A phenylalanine on one of the target's helices lay at the heart of the binding site, ringed by hydrophobic side chains from the binder. The target was the TnsA endonuclease of Methylorubrum extorquens, or possibly one domain of it, and the binder was a 64-residue miniprotein. Every structure and every statement about binding here came from computation, not from experiment.

Target sequence: MPHMIERSPDDWESPAESLADRFPTKFRSKASTQGVLVTTDSRPRQIFWDSLGEFGTLTSVLARRDIVEVREQQEALYRDAEGVVRRHFFDFVVTFDDGTRRALAYKPRDRAEKVGFINFLTDLAERISPEIADEIVPLTEFDLPRATVQNAILIHDCQRDPPDDNCPSSDDLGHSAVFRSGGSGPSGVRG

Starting binder: MHKNEIKRYLRRLTLKAEHPGEPDKRYVFFFRTKNSDKDLKKIKKFLSQLPGYISATIEELDNQ

Predicted structure:
């Protein structure tokens, strides 16, 4: 369980490097704030954030009593409908004390509705490796400051269900699900 | 913290989680605000909504 580091100002030590898969590059536009959290658990490290939404998400998560670890800016690879490999970065991947790993994706509600964010995450959950996390959790400002987990989206776990390893179902295809409405190609043809 | 990144931070926020029956937790944030009065007000408002076992202290690190 993480503990506060017992340090005085005279004992300052540089924290370990960030575990992010990418680093913040620039203070974007009119974002209200940016900064870095230095964790104070048994292995201090830097966690960067670039917006008030990320700050609010991070502080809300850290205020919970059931958090073991936070990793920021975690990359997930997926194939889009055309089979092209794309990257998505989750704001945080959080390990809870029951072992559940959740990838958190914050977006203000109005913006999330405007861009169809939930639909995007639902599709993403079917295309990324479950090694990243067990669930995707979309968050809006209305889920803060508790960081409430209300709409968890399971990351597809074909590997976890070997007897029925059929995502998409081959049954679906007696017919290729090559395109659902227009050529969706989550074709699981793996080399 | 890297020296270059320290230059970008005007304030330090310390959060303490002091929940009975659990080890204390302490988190230290370094940050700057582009619109200091307005953005800082938003940050303080949000922090005031955190659970009661969380205490928050913001310190200025330089003379902006």
């Amino acid at each position: 369980m993480p503990h506060m580091i017992e340090r005085s100002p005279d004992d300052w030590e540089s924290p370990a490097e960030s575990l992010a898969d990418r680093f913040p590059t620039k203070f974007r536009s009119k974002a209200s704030t940016q900064g870095v959290l230095v964790t104070t658990d048994s292995r201090p490290r830097q966690i960067f954030w670039d917006s008030l939404g990320e700050f609010g998400t991070l502080t809300s998560v850290l205020a919970r009593r059931d958090i073991v670890e936070v990793r920021e800016q975690q990359e997930a690879l997926y194939r889009d409908a055309e089979g092209v490999v794309r990257r998505h970065f989750f704001d945080f991947v959080v390990t809870f004390d029951d072992g559940t790993r959740r990838a958190l994706a914050y977006k203000p509600r109005d913006r999330a509705e405007k861009v169809g964010f939930i639909n995007f995450l639902t599709d993403l959950a079917e295309r990324i490796s479950p090694e990243i996390a067990d669930e995707i959790v979309p968050l809006t400002e209305f889920d803060l400051p508790r960081a409430t987990v209300q709409n968890a989206i399971l990351i597809h776990d074909c590997q976890r269900d070997p007897p029925d390893d059929n995502c998409p179902s081959s049954d679906d295809l007696g017919h290729s699900a090559v395109f659902r409405s227009g050529g969706s190609g989550p074709s699981g043809v793996r080399g | 913290m890297h020296k270059n990144e320290i230059k970008r931070y005007l304030r330090r926020l310390t959060l303490k989680a002091e929940h009975p029956g659990e080890p204390d937790k302490r988190y230290v944030f370094f940050f700057r605000t582009k619109n200091s009065d307005k953005d800082l007000k938003k940050i303080k408002k949000f922090l005031s909504q955190l659970p009661g076992y969380i205490s928050a202290t913001i310190e200025e690190l330089d003379n902006q």

That phenylalanine, target Phe55, met binder Leu13, Phe29, Ile43 and Leu47. Beside it, the binder's second strand paired with the target backbone at Gln34, Val36 and Val38, while its second helix lay against target Leu52, Gly56, Leu144 and Pro145. Each mutant was made from the running best, initially this starting design, and compared with it.

The edit p.Lys25Glu was expected to reduce affinity sharply. Binder Lys25, in the second strand, had only grazed target Arg64, Arg65 and Ile67, and the mutant could not be placed with confidence. An acid might seem a good match for nearby arginines, so the contacts did not explain the result.

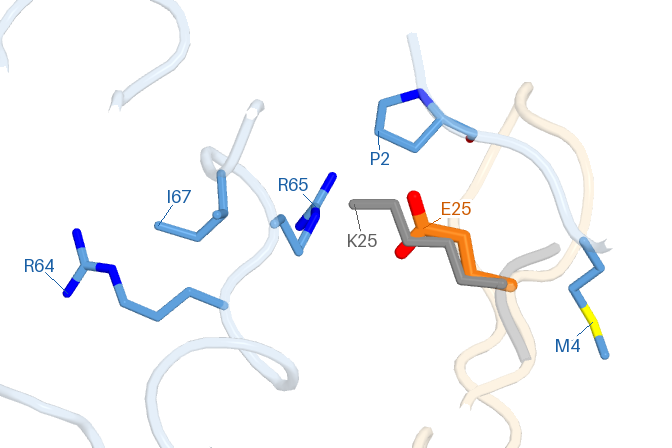
The p.Lys25Glu mutant overlaid on the earlier pose near target Arg64, Arg65 and Ile67, with the old side chain gray, the new one orange and target residues blue. Only one of the repeated predictions is pictured each time, with dashes for its possible hydrogen bonds; some don't hold up in repeat predictions, and the text doesn't count them.

The calculation strongly disfavored p.Lys34Leu. In the loop after the second strand, binder Lys34 had rested against target Phe27 and formed hydrogen bonds to the backbone of target Ser29 and Ser32. No reliable pose emerged with leucine, which keeps hydrophobic bulk but lacks lysine's reach and amino group. That polar tip may have helped secure the loop.

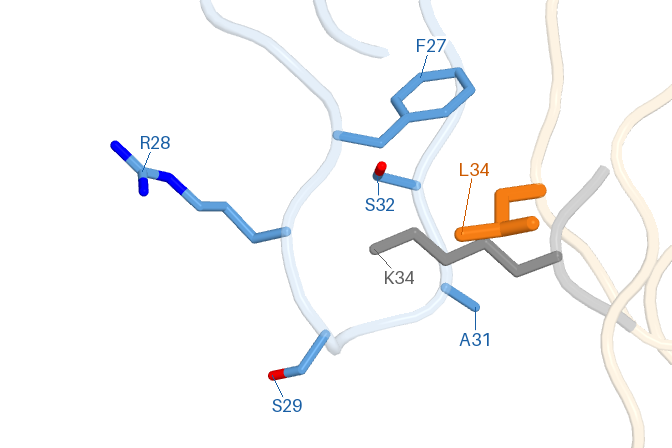
The p.Lys34Leu edit beside target Phe27, Ser29 and Ser32.

Next came p.Tyr9Leu, computed to be highly unfavorable. Binder Tyr9, a loop residue, had covered target Gly35 and Val36, whereas the mutant's placement was uncertain. Glycine leaves a strand's backbone exposed, and a flat ring plausibly fitted that surface better than a branched side chain.

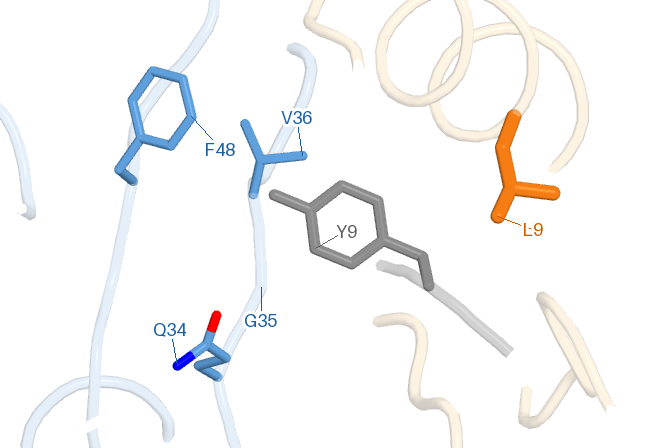
The p.Tyr9Leu mutant superimposed on the earlier pose, by target Gly35 and Val36.

With p.Phe30Ile, affinity was expected to fall. Binder Phe30, in the pairing strand, had packed against target Trp12 and Val38. Isoleucine kept Trp12 and the backbone bond to target Val36, but leaned on Val36 instead of Val38. The binder shifted, gaining contacts around target Ser32 and Thr33 while losing hydrophobic ones at Phe55, Leu58 and Thr59. The larger ring probably helped seat it against the target helix.

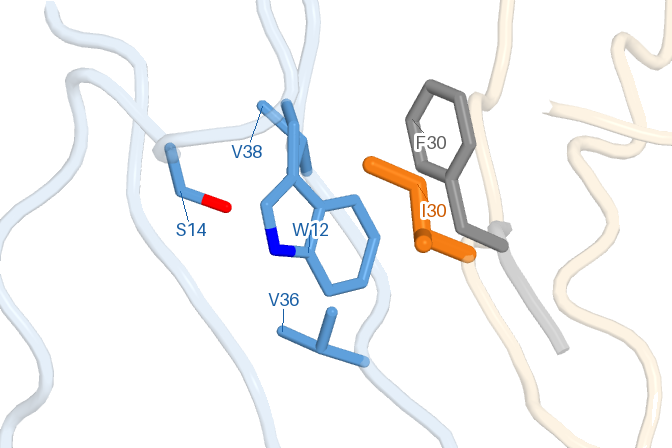
The p.Phe30Ile edit among target Trp12, Val36 and Val38.

A large loss of affinity was predicted for p.Tyr27Arg. From the same strand, binder Tyr27 had lain against target Leu37 and Leu62, and with arginine there was no dependable model of the complex. Leucines offer nothing to compensate a charged group, which likely made arginine a poor substitute for the ring.

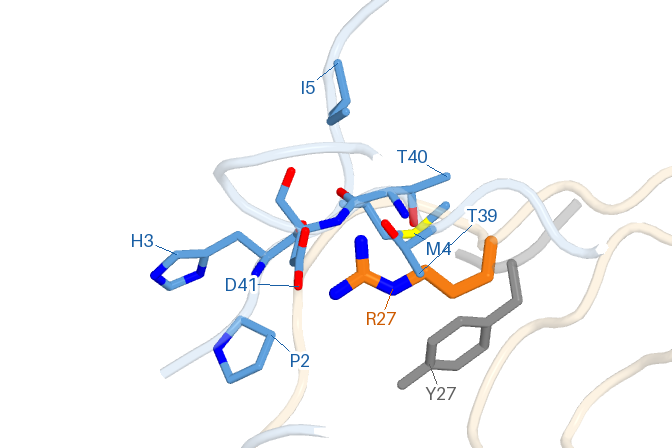
The p.Tyr27Arg mutant laid over the earlier pose, near target Met4, Thr39, Thr40 and Asp41.

At the binder's N terminus, p.Met1Asn was heavily disfavored by the calculation. Binder Met1 had merely brushed target Pro15 and Gln46, yet the mutant's position on the target became uncertain. Losing hydrophobic character may have mattered, though such faint contacts hardly accounted for so large an effect.

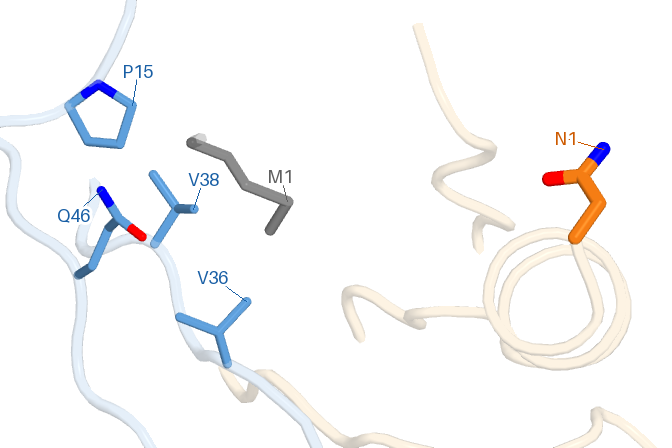
The p.Met1Asn mutant overlaid on the earlier pose, near target Pro15 and Gln46.

The mutant p.Arg26Ile was computed to be very unfavorable. Binder Arg26, in the second strand, had made only glancing contact with target Thr40, and the isoleucine version had no trustworthy pose. Isoleucine generally suits strands, and the old contact gave no clear reason for the drop.

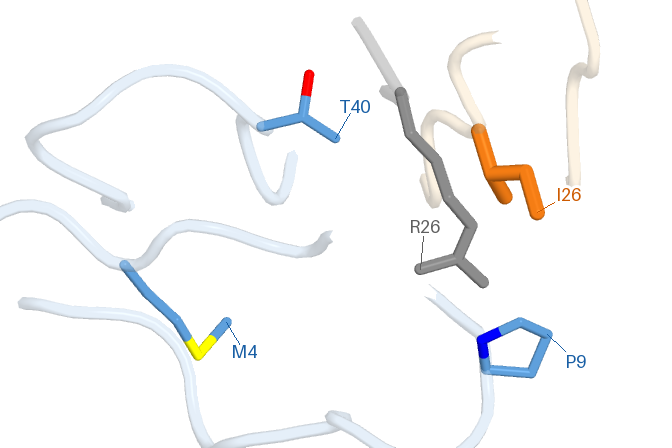
The p.Arg26Ile edit near target Met4, Pro9 and Thr40.

For p.Tyr27Trp, expected affinity was essentially unchanged, and the starting design remained the running best. Tryptophan packed against target Leu37 and Leu62 just as tyrosine had, while a shift in pose traded contacts around target Ser32 and Thr33. Taken with the arginine mutant, this suggested that the patch suited an aromatic ring but gave no reward for a bigger one.

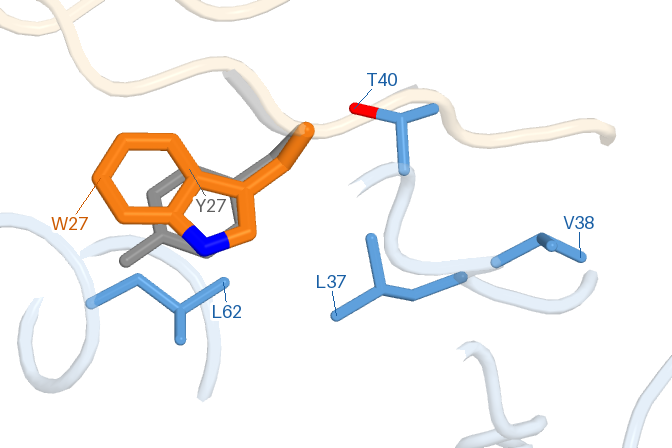
The p.Tyr27Trp edit beside target Leu37 and Leu62.

The edit p.Arg26Pro was expected to reduce affinity greatly. The light touch on target Thr40 disappeared and the binder moved, losing the backbone bond between its Val28 and target Val38, along with contacts to target Thr59 and Arg65. Proline lacks an amide hydrogen and may have distorted the strand, although that could not explain the isoleucine result.

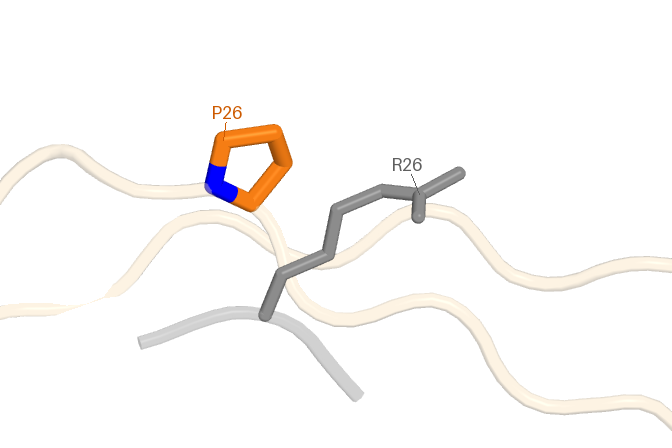
The p.Arg26Pro edit with the old binder laid onto the new pose, and no target residue close enough to draw.

In the same position, p.Arg26Asp was strongly disfavored by the calculation. The faint contact with target Thr40 gave way to a complex that could not be modelled confidently. Every replacement here had removed a long, positively charged side chain, so length or charge may have mattered in a way the contacts did not reveal.

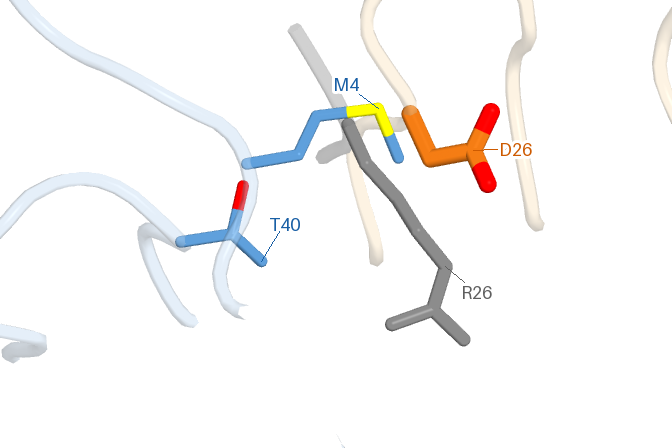
The p.Arg26Asp mutant superimposed on the earlier pose, near target Met4 and Thr40.

The edit p.Ile43Met was expected to enhance affinity, and this mutant became the running best. In the binder's second helix, methionine packed against target Leu52 and Phe55, as isoleucine had. The pose shifted, however, and target Thr33 exchanged its hydrogen bond with binder Arg32 for bonds with binder Thr33 and Asp39. A flexible, unbranched side chain perhaps let the binder settle more closely while keeping the hydrophobic patch covered.

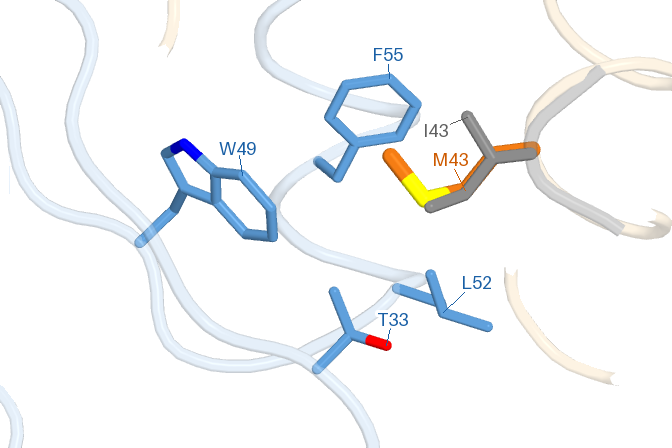
The p.Ile43Met edit among target Thr33, Trp49, Leu52 and Phe55.

Added to that design, p.Gln49Glu was computed to be unfavorable. Both side chains, farther along the same binder helix, only skimmed target Pro145. Elsewhere, binder Thr33 lost its contacts with target Thr33, and the older bond from binder Arg32 returned. The local contact did not explain why the added charge was costly.

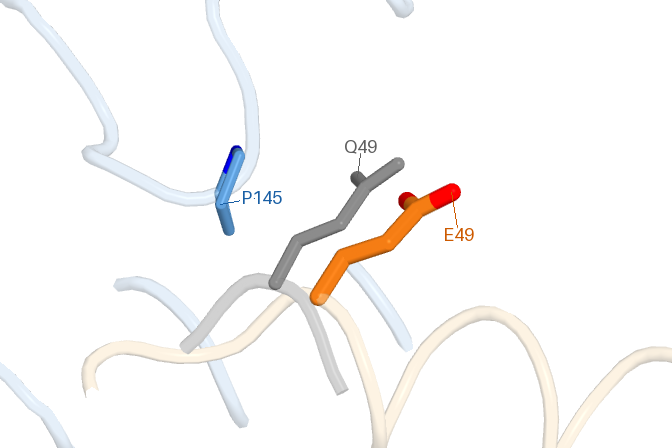
The p.Gln49Glu edit next to target Pro145.

A steep fall in affinity was expected from p.Met43Ala. Alanine still touched target Phe55 but no longer reached Leu52. The binder shifted and made some new contacts, while its Leu13 left target Phe55 and its Glu22 lost a salt bridge to target Arg65. The comparison with isoleucine and methionine suggested that this position needed enough bulk to span Leu52 and Phe55.

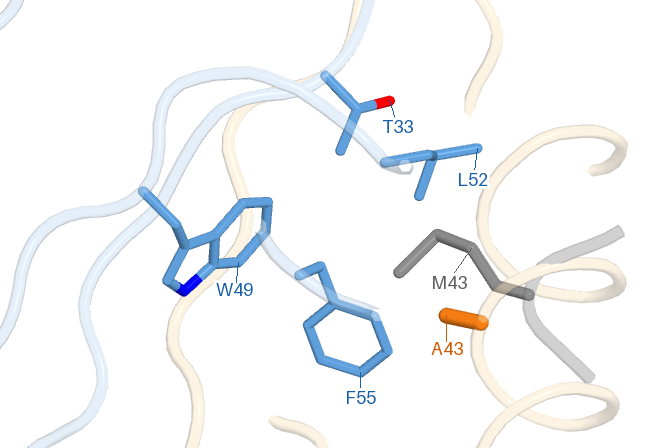
The p.Met43Ala edit facing target Leu52 and Phe55.

The calculation disfavored p.His19Lys by a wide margin. In this binder loop, both histidine and lysine packed against target Arg65, but the pose changed: binder Phe46 moved from target Pro145 toward Leu52 and Phe55, and the hydrogen bond between the binder's and target's Thr33 broke. Repulsion between lysine and arginine was a plausible cause.

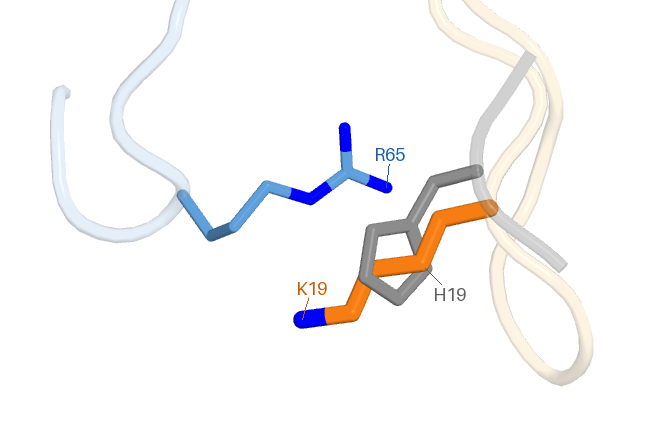
The p.His19Lys edit beside target Arg65.

The edit p.Met1Leu was computed to be favorable and was carried forward. In the running best, binder Met1 had no consistent target contact, whereas leucine packed against target Phe23. The gain came despite losing the contact of binder Leu13 with target Phe55 and the salt bridge from binder Glu22 to target Arg65. Together with the asparagine result, it suggested that the terminus benefited from a hydrophobic anchor.

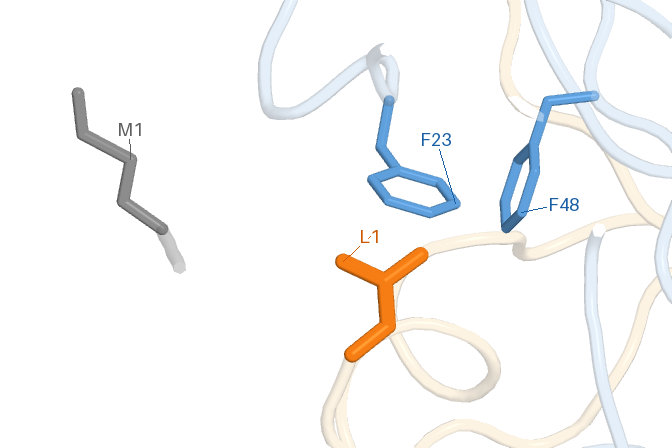
The p.Met1Leu edit near target Phe23 and Phe48, with the old binder laid onto the new pose.

The best design overall was therefore p.Met1Leu+p.Ile43Met. It had a confidently modelled interface and was expected to have much higher affinity than the starting binder.

Final binder: LHKNEIKRYLRRLTLKAEHPGEPDKRYVFFFRTKNSDKDLKKMKKFLSQLPGYISATIEELDNQ

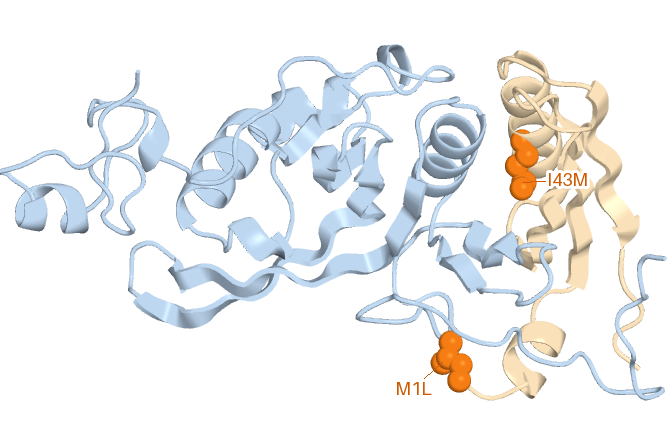
The whole final complex, with the target pale blue, the binder pale orange and the side chains of Leu1 and Met43 as orange spheres.

For this target, the predictions favored a binder strand paired with target Gln34, Val36 and Val38 and flanked by aromatic rings. Binder position 9 preferred tyrosine over leucine on target Gly35 and Val36, position 27 accepted tyrosine or tryptophan against target Leu37 and Leu62, and position 30 preferred phenylalanine by target Trp12. Methionine suited binder position 43, against target Leu52 and Phe55, and leucine suited position 1, against target Phe23. Binder Phe29, Phe31, Phe46 and Leu47 also carried hydrophobic packing, though they were never varied.

At the edges, the predictions favored keeping binder Lys34 by target Phe27 and Ser32, the hydrogen bonds around target Thr33, and binder Lys25, Arg26 and Gln49 despite their sparse contacts. They weighed against a small side chain at binder position 43, a polar one at position 1, and a positive charge facing either the target's leucine patch or its Arg65.